Shaping a nanobody against a polymer-forming cytoskeletal protein

How does a binder grip a surface built largely from strands, where greasy isoleucines lie among charged and polar side chains? Covering nonpolar groups is generally favourable, but a polar group taken out of water needs a new partner. That is the problem posed by our target, a polymer-forming cytoskeletal protein from Methanosarcinales, or possibly one domain of it.

The target sequence: METEYIKKHPASDTFIIKRRSFFDKDVILTGNVIVGAGSDFWGDLIVEGDIELGKGSIVKGSITAKNAIIGPNCNIGGNVKVTGNLVLLDGSDITGLAKAEGNMTIRPHVVARATECAGDIEIMGKTDIKSIRSGRKVIARRS

The starting nanobody: QVQLQESGGGLVQAGGSLRLSCAASGNVDDDLEEGWYRQAPGKEREFVAAIFLFFLTSYADSVKGRFTISRDNAKNTVYLQMNSLKPEDTAVYYCASGVPKYWGQGTQVTVSS

Modelled complex:
């Protein structure tokens, strides 16, 4: 499926959303999703495969995916829930719950109300997370 | 407008290795995907590998486990490390970007038995 803002990679199950794209409704895609920097989503972002969210993007709703990388300085108004691994890059801000069934990596200056995962949580540097729950271990590293 | 220049091709014996480089110049900030394609004589151009925004990669089944795509953002350069090369890997290898929209001129890889 291709639109003005969404292109499908010809040789993989991956959708590519151009930088600085805007969506005022939910976005539901049945493959992997690459989101260009500075994109703005007013609804939910529902991804069947893996998602890589480009830096400075805003999602007012929630994100669901298999594995996710939330780019630097992204702002998520709802929850981020993944069935695999979740990476929160520097300065990303999750208003709700960040939940992974696998492992979670949290870079410096991440803000979240709560983080929860079944596997390990690795936290690098200073973060602002009010609740942290791991099914295995929490590893804090100086940064 | 993006300009792509491949290098690193050549002649190698079966079982050997080569590393291809693709240097990008021009307005590269909009590229969310870079990749490699190849074309053997008398065949259609086929997908080899792609690397996306961060770590997500994709490979053709014929090269999985033998080829590795990687990126050096400081140099605006994408690499294709090709190990355990076979005669059927012989082709002109093209760098591409923009899903793809831009193409390099190609570099010849020849694998002798």
């Amino acid at each position: 499926m291709e639109t003005e803002y969404i292109k499908k990679h010809p040789a993989s199950d991956t959708f590519i959303i151009k930088r600085r794209s805007f969506f005022d409704k939910d976005v539901i895609l049945t493959g992997n999703v690459i989101v260009g920097a500075g994109s703005d989503f007013w609804g939910d972002l529902i991804v069947e495969g893996d998602i890589e969210l480009g830096k400075g993007s805003i999602v007012k709703g929630s994100i669901t995916a298999k594995n996710a990388i939330i780019g630097p300085n992204c702002n998520i108004g709802g929850n981020v829930k993944v069935t695999g691994n979740l990476v929160l890059l520097d300065g990303s801000d999750i208003t709700g719950l960040a939940k992974a069934e696998g492992n979670m990596t949290i870079r410096p200056h991440v803000v979240a109300r709560a983080t929860e995962c079944a596997g390990d949580i690795e936290i690098m540097g200073k973060t602002d997370i009010k609740s942290i729950r791991s099914g295995r271990k929490v590893i804090a590293r100086r940064s | 407008q993006v300009q792509l220049q491949e290098s690193g091709g050549g002649l190698v014996q079966a079982g050997g290795s080569l590393r291809l480089s693709c240097a990008a110049s021009g307005n590269v900030d909009d590229d969310l995907e870079e990749g490699w394609y190849r074309q053997a004589p008398g065949k259609e151009r086929e997908f080899v590998a792609a690397i996306f925004l961060f770590f997500l990669t994709s490979y053709a089944d014929s090269v999985k486990g033998r080829f590795t795509i990687s990126r050096d953002n400081a140099k605006n350069t994408v690499y294709l490390q090709m190990n355990s090369l076979k005669p059927e890997d012989t082709a002109v290898y093209y760098c591409a970007s923009g899903v793809p929209k831009y193409w390099g001129q190609g570099t010849q890889v020849t694998v002798s038995s």

Every structure and every shift in binding described here comes from computation, and none from measurement. Residues are numbered sequentially along each chain, without an antibody numbering scheme.

At the start, the binder's CDR2 loop lays Phe52 against target His9, Thr14, Ile16 and Ile34, while its backbone from Leu53 to Leu56 hydrogen-bonds to target Glu52. In CDR1, Asp30 pairs with target Arg19, Leu32 covers target Ile16 and Gly36, and Glu33 hydrogen-bonds to target His9. Framework Phe47 and CDR3 Val99 also touch that histidine. Each step changes the parent sequence, meaning the best binder so far, and is judged against it.

What happens if we put a positive charge into CDR2 with Leu56Arg?

Prediction: affinity falls. Leucine rests against target Asn32 and makes a backbone hydrogen bond to target Glu52. Arginine trades these for a salt bridge to Glu52, while binder Leu53 stops packing against that glutamate and binder Phe55 loses its backbone bond to it. The charge pair apparently cannot repay the disturbance to the loop, so Leu56 stays.

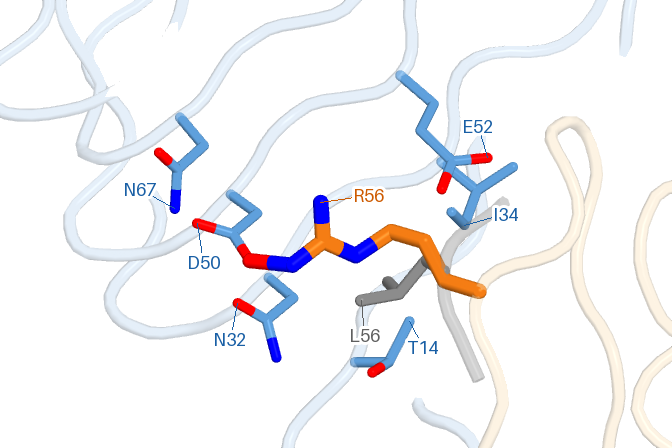
Leu56Arg, with the old side chain in gray, the new one in orange, and target residues including Asn32 and Glu52 in blue. Each close-up shows one of several predicted models, with close polar atoms joined by dashes; the description keeps to bonds found in a majority of the models.

How does the binder respond to Ala50Lys, also in CDR2?

Prediction: a large loss of affinity. The alanine only grazes target His9, and with lysine the binder cannot be placed reliably on the target. A long, charged side chain may not fit here, though there are no new contacts to check that against.

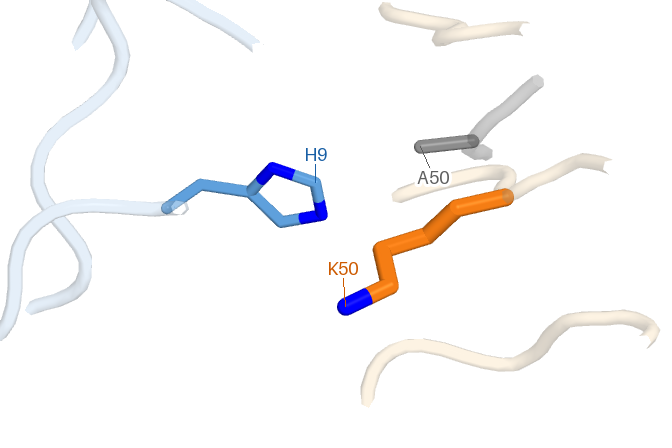
Ala50Lys beside target His9.

What about lysine further along the loop, as Leu53Lys?

Prediction: affinity falls steeply. Binder Leu53 lies against target Ile34 and Glu52, with its backbone bonded to the latter. Lysine might seem a natural partner for glutamate, yet no dependable complex emerges. The position probably needs a nonpolar side chain to cover the isoleucine.

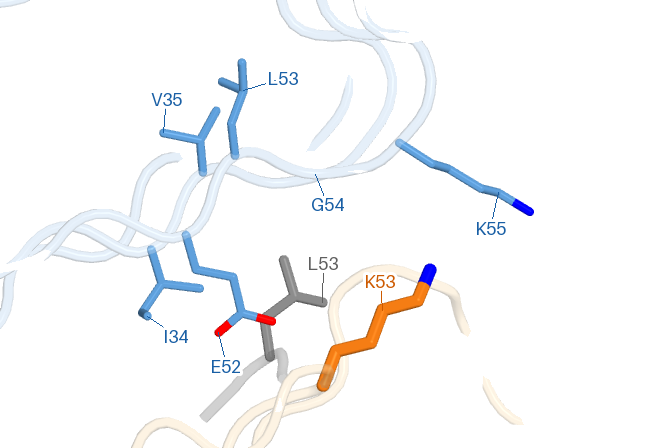
Leu53Lys with target Ile34, Val35 and Glu52 among its neighbours.

Does Leu56Lys behave differently from the arginine tried there?

Prediction: this too is a loss. Lysine forms a salt bridge with target Asp50, giving up leucine's contacts with target Asn32 and Glu52. Binder Asp29 gains a salt bridge to target Arg19, but binder Leu53 lets go of Glu52 and binder Phe54 leaves target Gly71. Again, new charge pairs seem to come at the expense of how CDR2 sits.

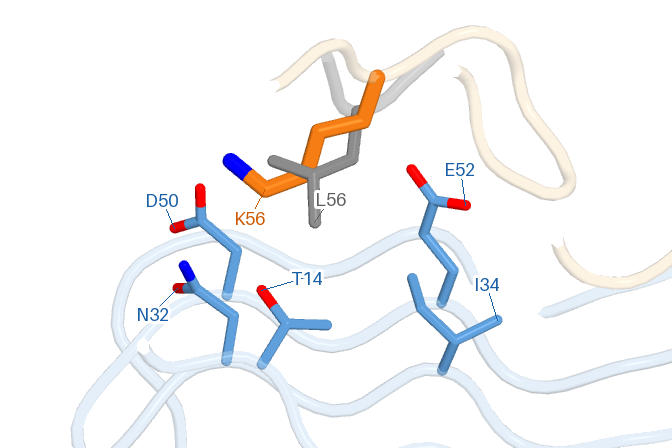
Leu56Lys near target Asn32, Asp50 and Glu52.

Suppose we combine Phe54Tyr in CDR2 with Lys101Glu in CDR3: what follows?

Prediction: affinity rises. Tyrosine keeps phenylalanine's backbone bond to target Glu52 and its packing against target Glu52, Ile69, Gly71 and Leu89, and its hydroxyl adds a hydrogen bond to the backbone of the target's Leu53. Binder position 101 has no lasting contact with either charge. The added bond is a tempting explanation, but this step cannot separate the two changes. Both enter the parent sequence.

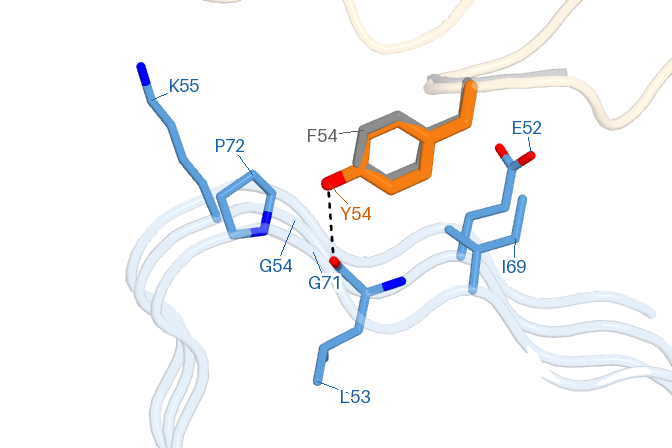
Phe54Tyr among target residues including Glu52, Leu53, Ile69 and Gly71.

What do you expect from Asp31Leu, which removes a charge from CDR1?

Prediction: a gain in affinity. Neither aspartate nor leucine holds a steady contact with the target, so the contacts do not explain the result. Leu31 is carried forward.

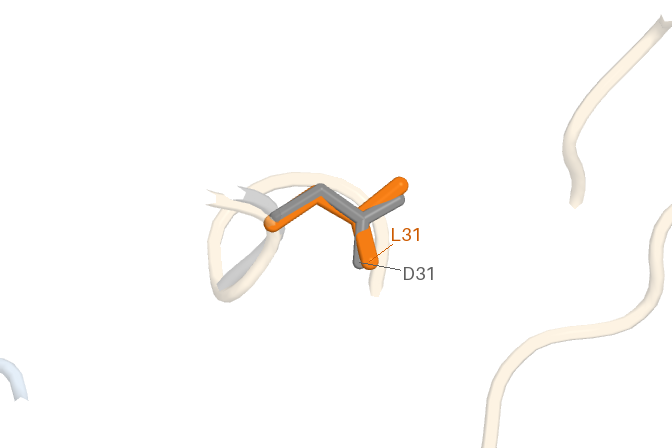
Asp31Leu, with no target residue near enough to be drawn.

How do Glu33Thr in CDR1 and Tyr54Met in CDR2 fare together?

Prediction: affinity falls a long way. In the current parent sequence, Glu33 touches target His9 and Ile16, and threonine keeps only Ile16. Methionine holds on to target Glu52 and Ile69 but loses tyrosine's reach to target Leu53, Gly71 and Leu89. Binder Leu56 picks up target Ile34, while binder Asp30 and Val99 lose packing against target Arg19 and Ile16, respectively. Either change could be responsible, and neither is kept.

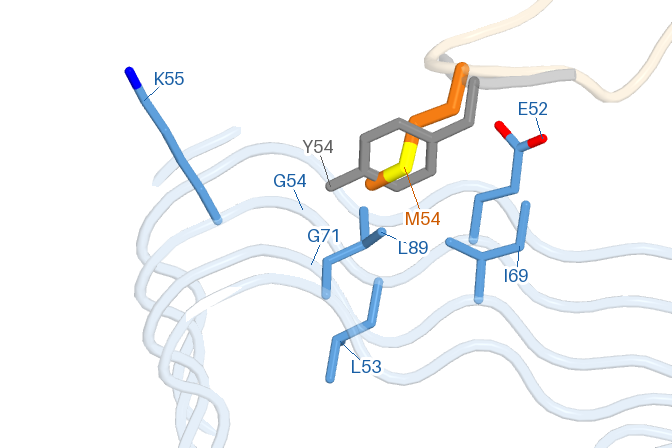
Tyr54Met with target Glu52, Leu53, Ile69, Gly71 and Leu89 nearby.

What if one ring replaces another in CDR2, through Phe52His?

Prediction: the loss is large. Phenylalanine spans target His9, Thr14, Ile16 and Ile34, whereas the histidine variant has no trustworthy bound arrangement. A smaller, more polar ring is plausibly a poor cover for those isoleucines.

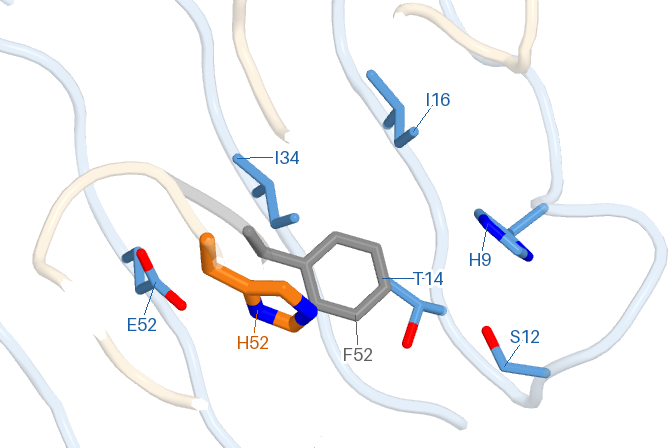
Phe52His amid target residues including His9, Thr14, Ile16 and Ile34.

Where does a branched hydrocarbon side chain take us in Tyr54Ile?

Prediction: affinity falls. Isoleucine retains target Glu52 and Ile69, but the hydrogen bond to target Leu53 goes, along with packing there and at target Gly71 and Leu89. Elsewhere the shifts are mixed: binder Leu32 gains target Lys18, for example, while binder Leu53 loses packing against Glu52. With only one change made, the result suggests that tyrosine's reach matters.

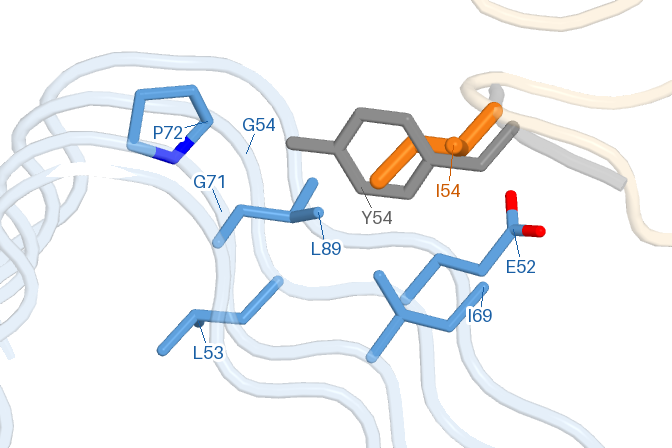
Tyr54Ile facing target Glu52, Ile69, Gly71 and Leu89.

What comes of pairing Leu53His in CDR2 with Val99Leu in CDR3?

Prediction: a heavy loss of affinity. In the parent sequence, Leu53 meets target Ile34 and Glu52, and Val99 meets target Ile16. The variant's position on the target is too uncertain to read contacts from. The earlier lysine result casts suspicion on position 53, but Val99Leu may contribute as well.

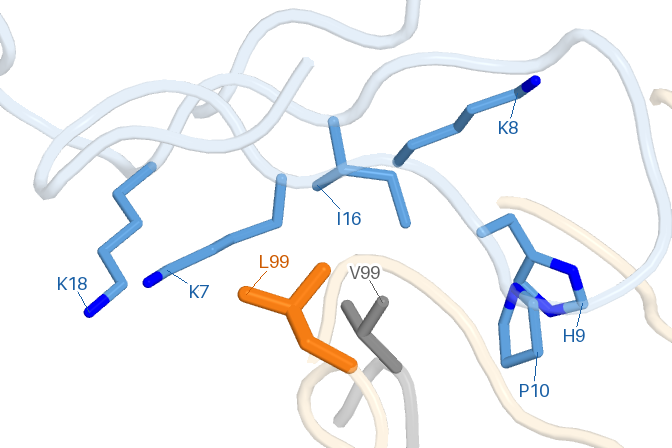
Val99Leu near target His9, Pro10, Ile16 and Lys18.

And how does Tyr54Leu, with an isomer of isoleucine, compare with the parent sequence?

Prediction: affinity falls sharply. Like methionine and isoleucine, leucine keeps target Glu52 and Ile69 while missing target Leu53, Gly71 and Leu89. Binder Asp30 and Leu53 also lose packing against target Arg19 and Glu52, respectively. Being hydrophobic appears insufficient here, although the contacts do not settle why leucine fares worse than isoleucine.

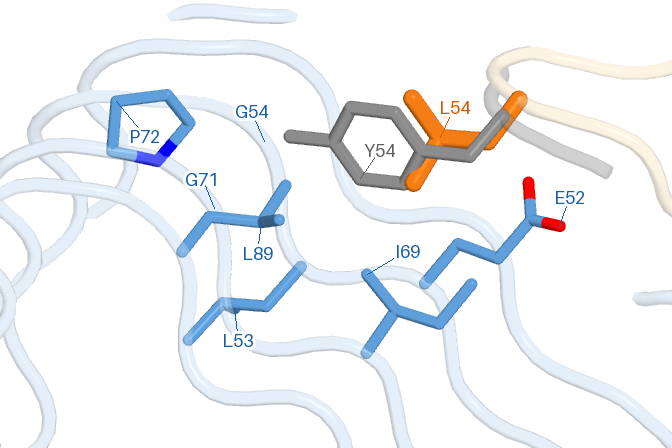
Tyr54Leu alongside target Glu52, Leu53, Ile69 and Leu89.

What does a stiffer backbone do to CDR1 in Leu32Pro?

Prediction: the step brings a loss. Leucine touches target Ile16 and Gly36, while proline reaches only Ile16. Its compact ring probably covers less of the surface, and it may also constrain the loop unhelpfully. Leu32 remains.

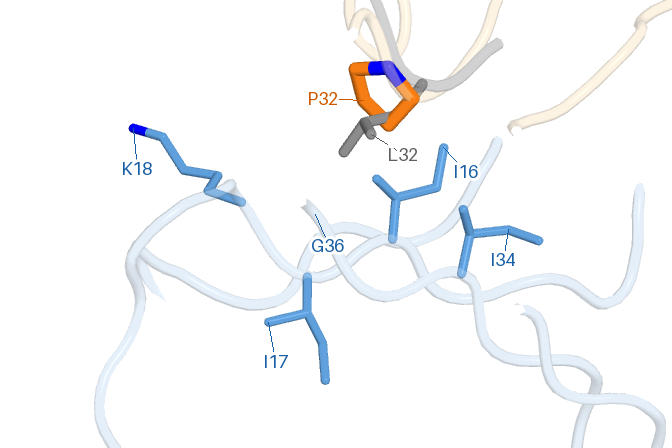
Leu32Pro with target Ile16, Lys18 and Gly36 close by.

How is an arginine received in CDR2 when the change is Phe55Arg?

Prediction: affinity rises. Arginine keeps both the backbone bond to target Glu52 and the packing against target Ile69, so an aromatic ring seems unnecessary here. A positive charge near the glutamate might help, but no salt bridge appears, and the unchanged contacts leave the cause open. Arg55 joins the parent sequence.

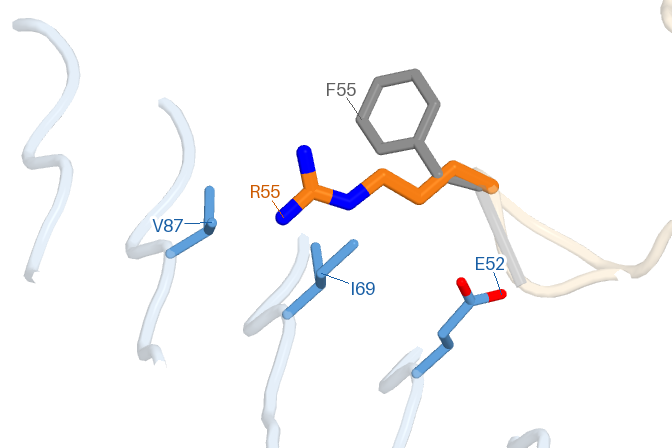
Phe55Arg beside target Glu52, Ile69 and Val87.

What happens next door with Leu56Tyr?

Prediction: a large loss. Tyrosine preserves leucine's contacts, adds packing against target Thr14 and hydrogen-bonds to target Asn32. Yet binder Leu53 again stops packing against target Glu52. The bulkier residue may shift the loop, which would explain how a position can gain contacts while the whole design suffers.

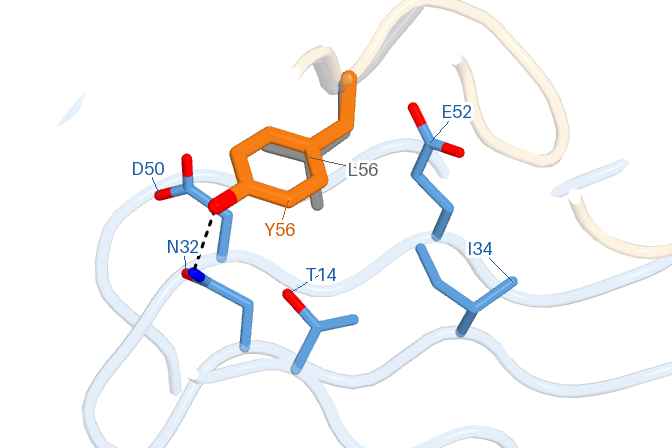
Leu56Tyr near target Thr14, Asn32 and Glu52.

And if that side chain is small and polar, as in Leu56Asn?

Prediction: affinity again falls greatly. Asparagine leaves target Asn32 and engages target Glu52 through packing and a side-chain hydrogen bond, while keeping the backbone bond. Binder Tyr54 gains contacts with target Lys55 and Pro72 but stops packing against target Leu53, and binder Phe52 comes off target Ile16. As with every replacement of Leu56, binder Leu53 loses its packing against Glu52, suggesting that Leu56 helps seat its neighbours.

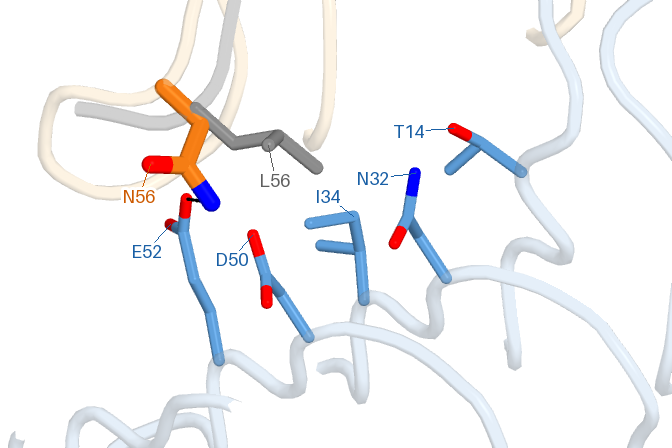
Leu56Asn with target Asn32, Ile34 and Glu52 in view.

Does exchanging an acid for a ring in CDR1, with Glu34Tyr, move affinity either way?

Prediction: affinity is about unchanged. Neither side chain engages the target persistently, and a new contact between binder Leu56 and target Asp50 brings no clear benefit. The parent sequence keeps Glu34.

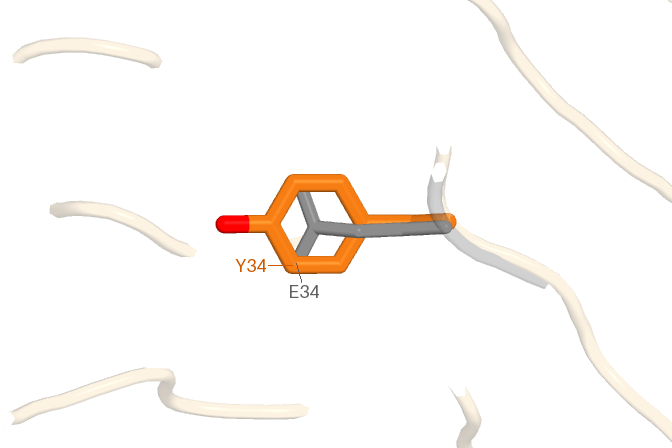
Glu34Tyr, without any target residue close enough to show.

What is the effect of Val28Thr in CDR1 together with Pro100Gly in CDR3?

Prediction: affinity holds roughly level. Binder position 28 has no stable target contact before or after, and glycine gives up proline's contact with target Pro10. That contact may be dispensable, unless the two changes offset each other. Neither is adopted.

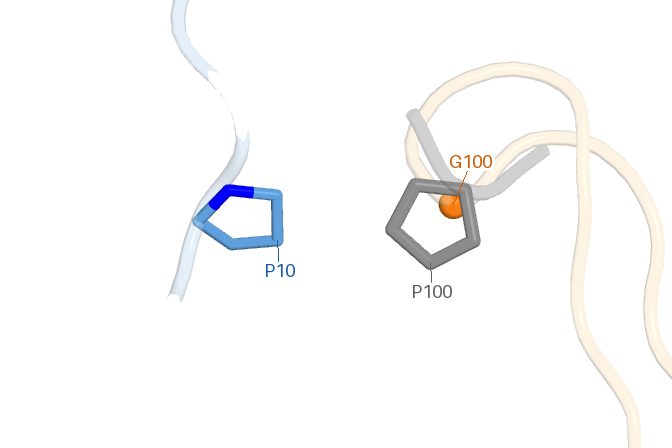
Pro100Gly next to target Pro10.

The best design overall carries Asp31Leu, Phe54Tyr, Phe55Arg and Lys101Glu. It shows a large predicted gain over the starting nanobody, and its interface is modelled with confidence.

The final sequence: QVQLQESGGGLVQAGGSLRLSCAASGNVDDLLEEGWYRQAPGKEREFVAAIFLYRLTSYADSVKGRFTISRDNAKNTVYLQMNSLKPEDTAVYYCASGVPEYWGQGTQVTVSS

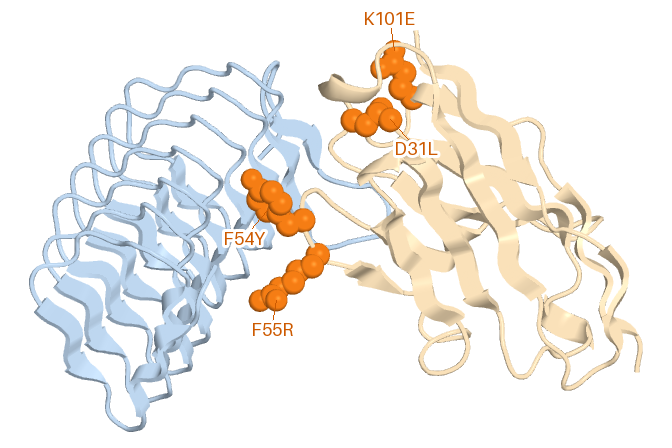
The whole final complex, with the target in pale blue, the binder in pale orange, and side chains that differ from the start as orange spheres.

So what does this target want? The predictions favour a CDR2 loop whose backbone, from position 53 to 56, hydrogen-bonds to target Glu52 while its side chains cover the surrounding surface. That means phenylalanine at binder position 52 and leucine at 53 over the target's isoleucines, tyrosine at 54 for its reach and hydrogen bond, and leucine at 56. Arginine is preferred to phenylalanine at 55. Around this core, binder Leu32 covers target Ile16 and Gly36, binder Asp30 pairs with target Arg19, and binder Glu33 and Phe47 meet target His9. Binder Leu31 is favoured for reasons the contacts do not reveal, and Glu101 is never tested alone.

The predictions argue against lysine at binder position 50 or 53, histidine at 52, aliphatic side chains at 54, proline at 32, and charged, polar or bulkier replacements at 56. On this surface, a new salt bridge or hydrogen bond seems a poor bargain if it unsettles the fit of CDR2 around target Glu52.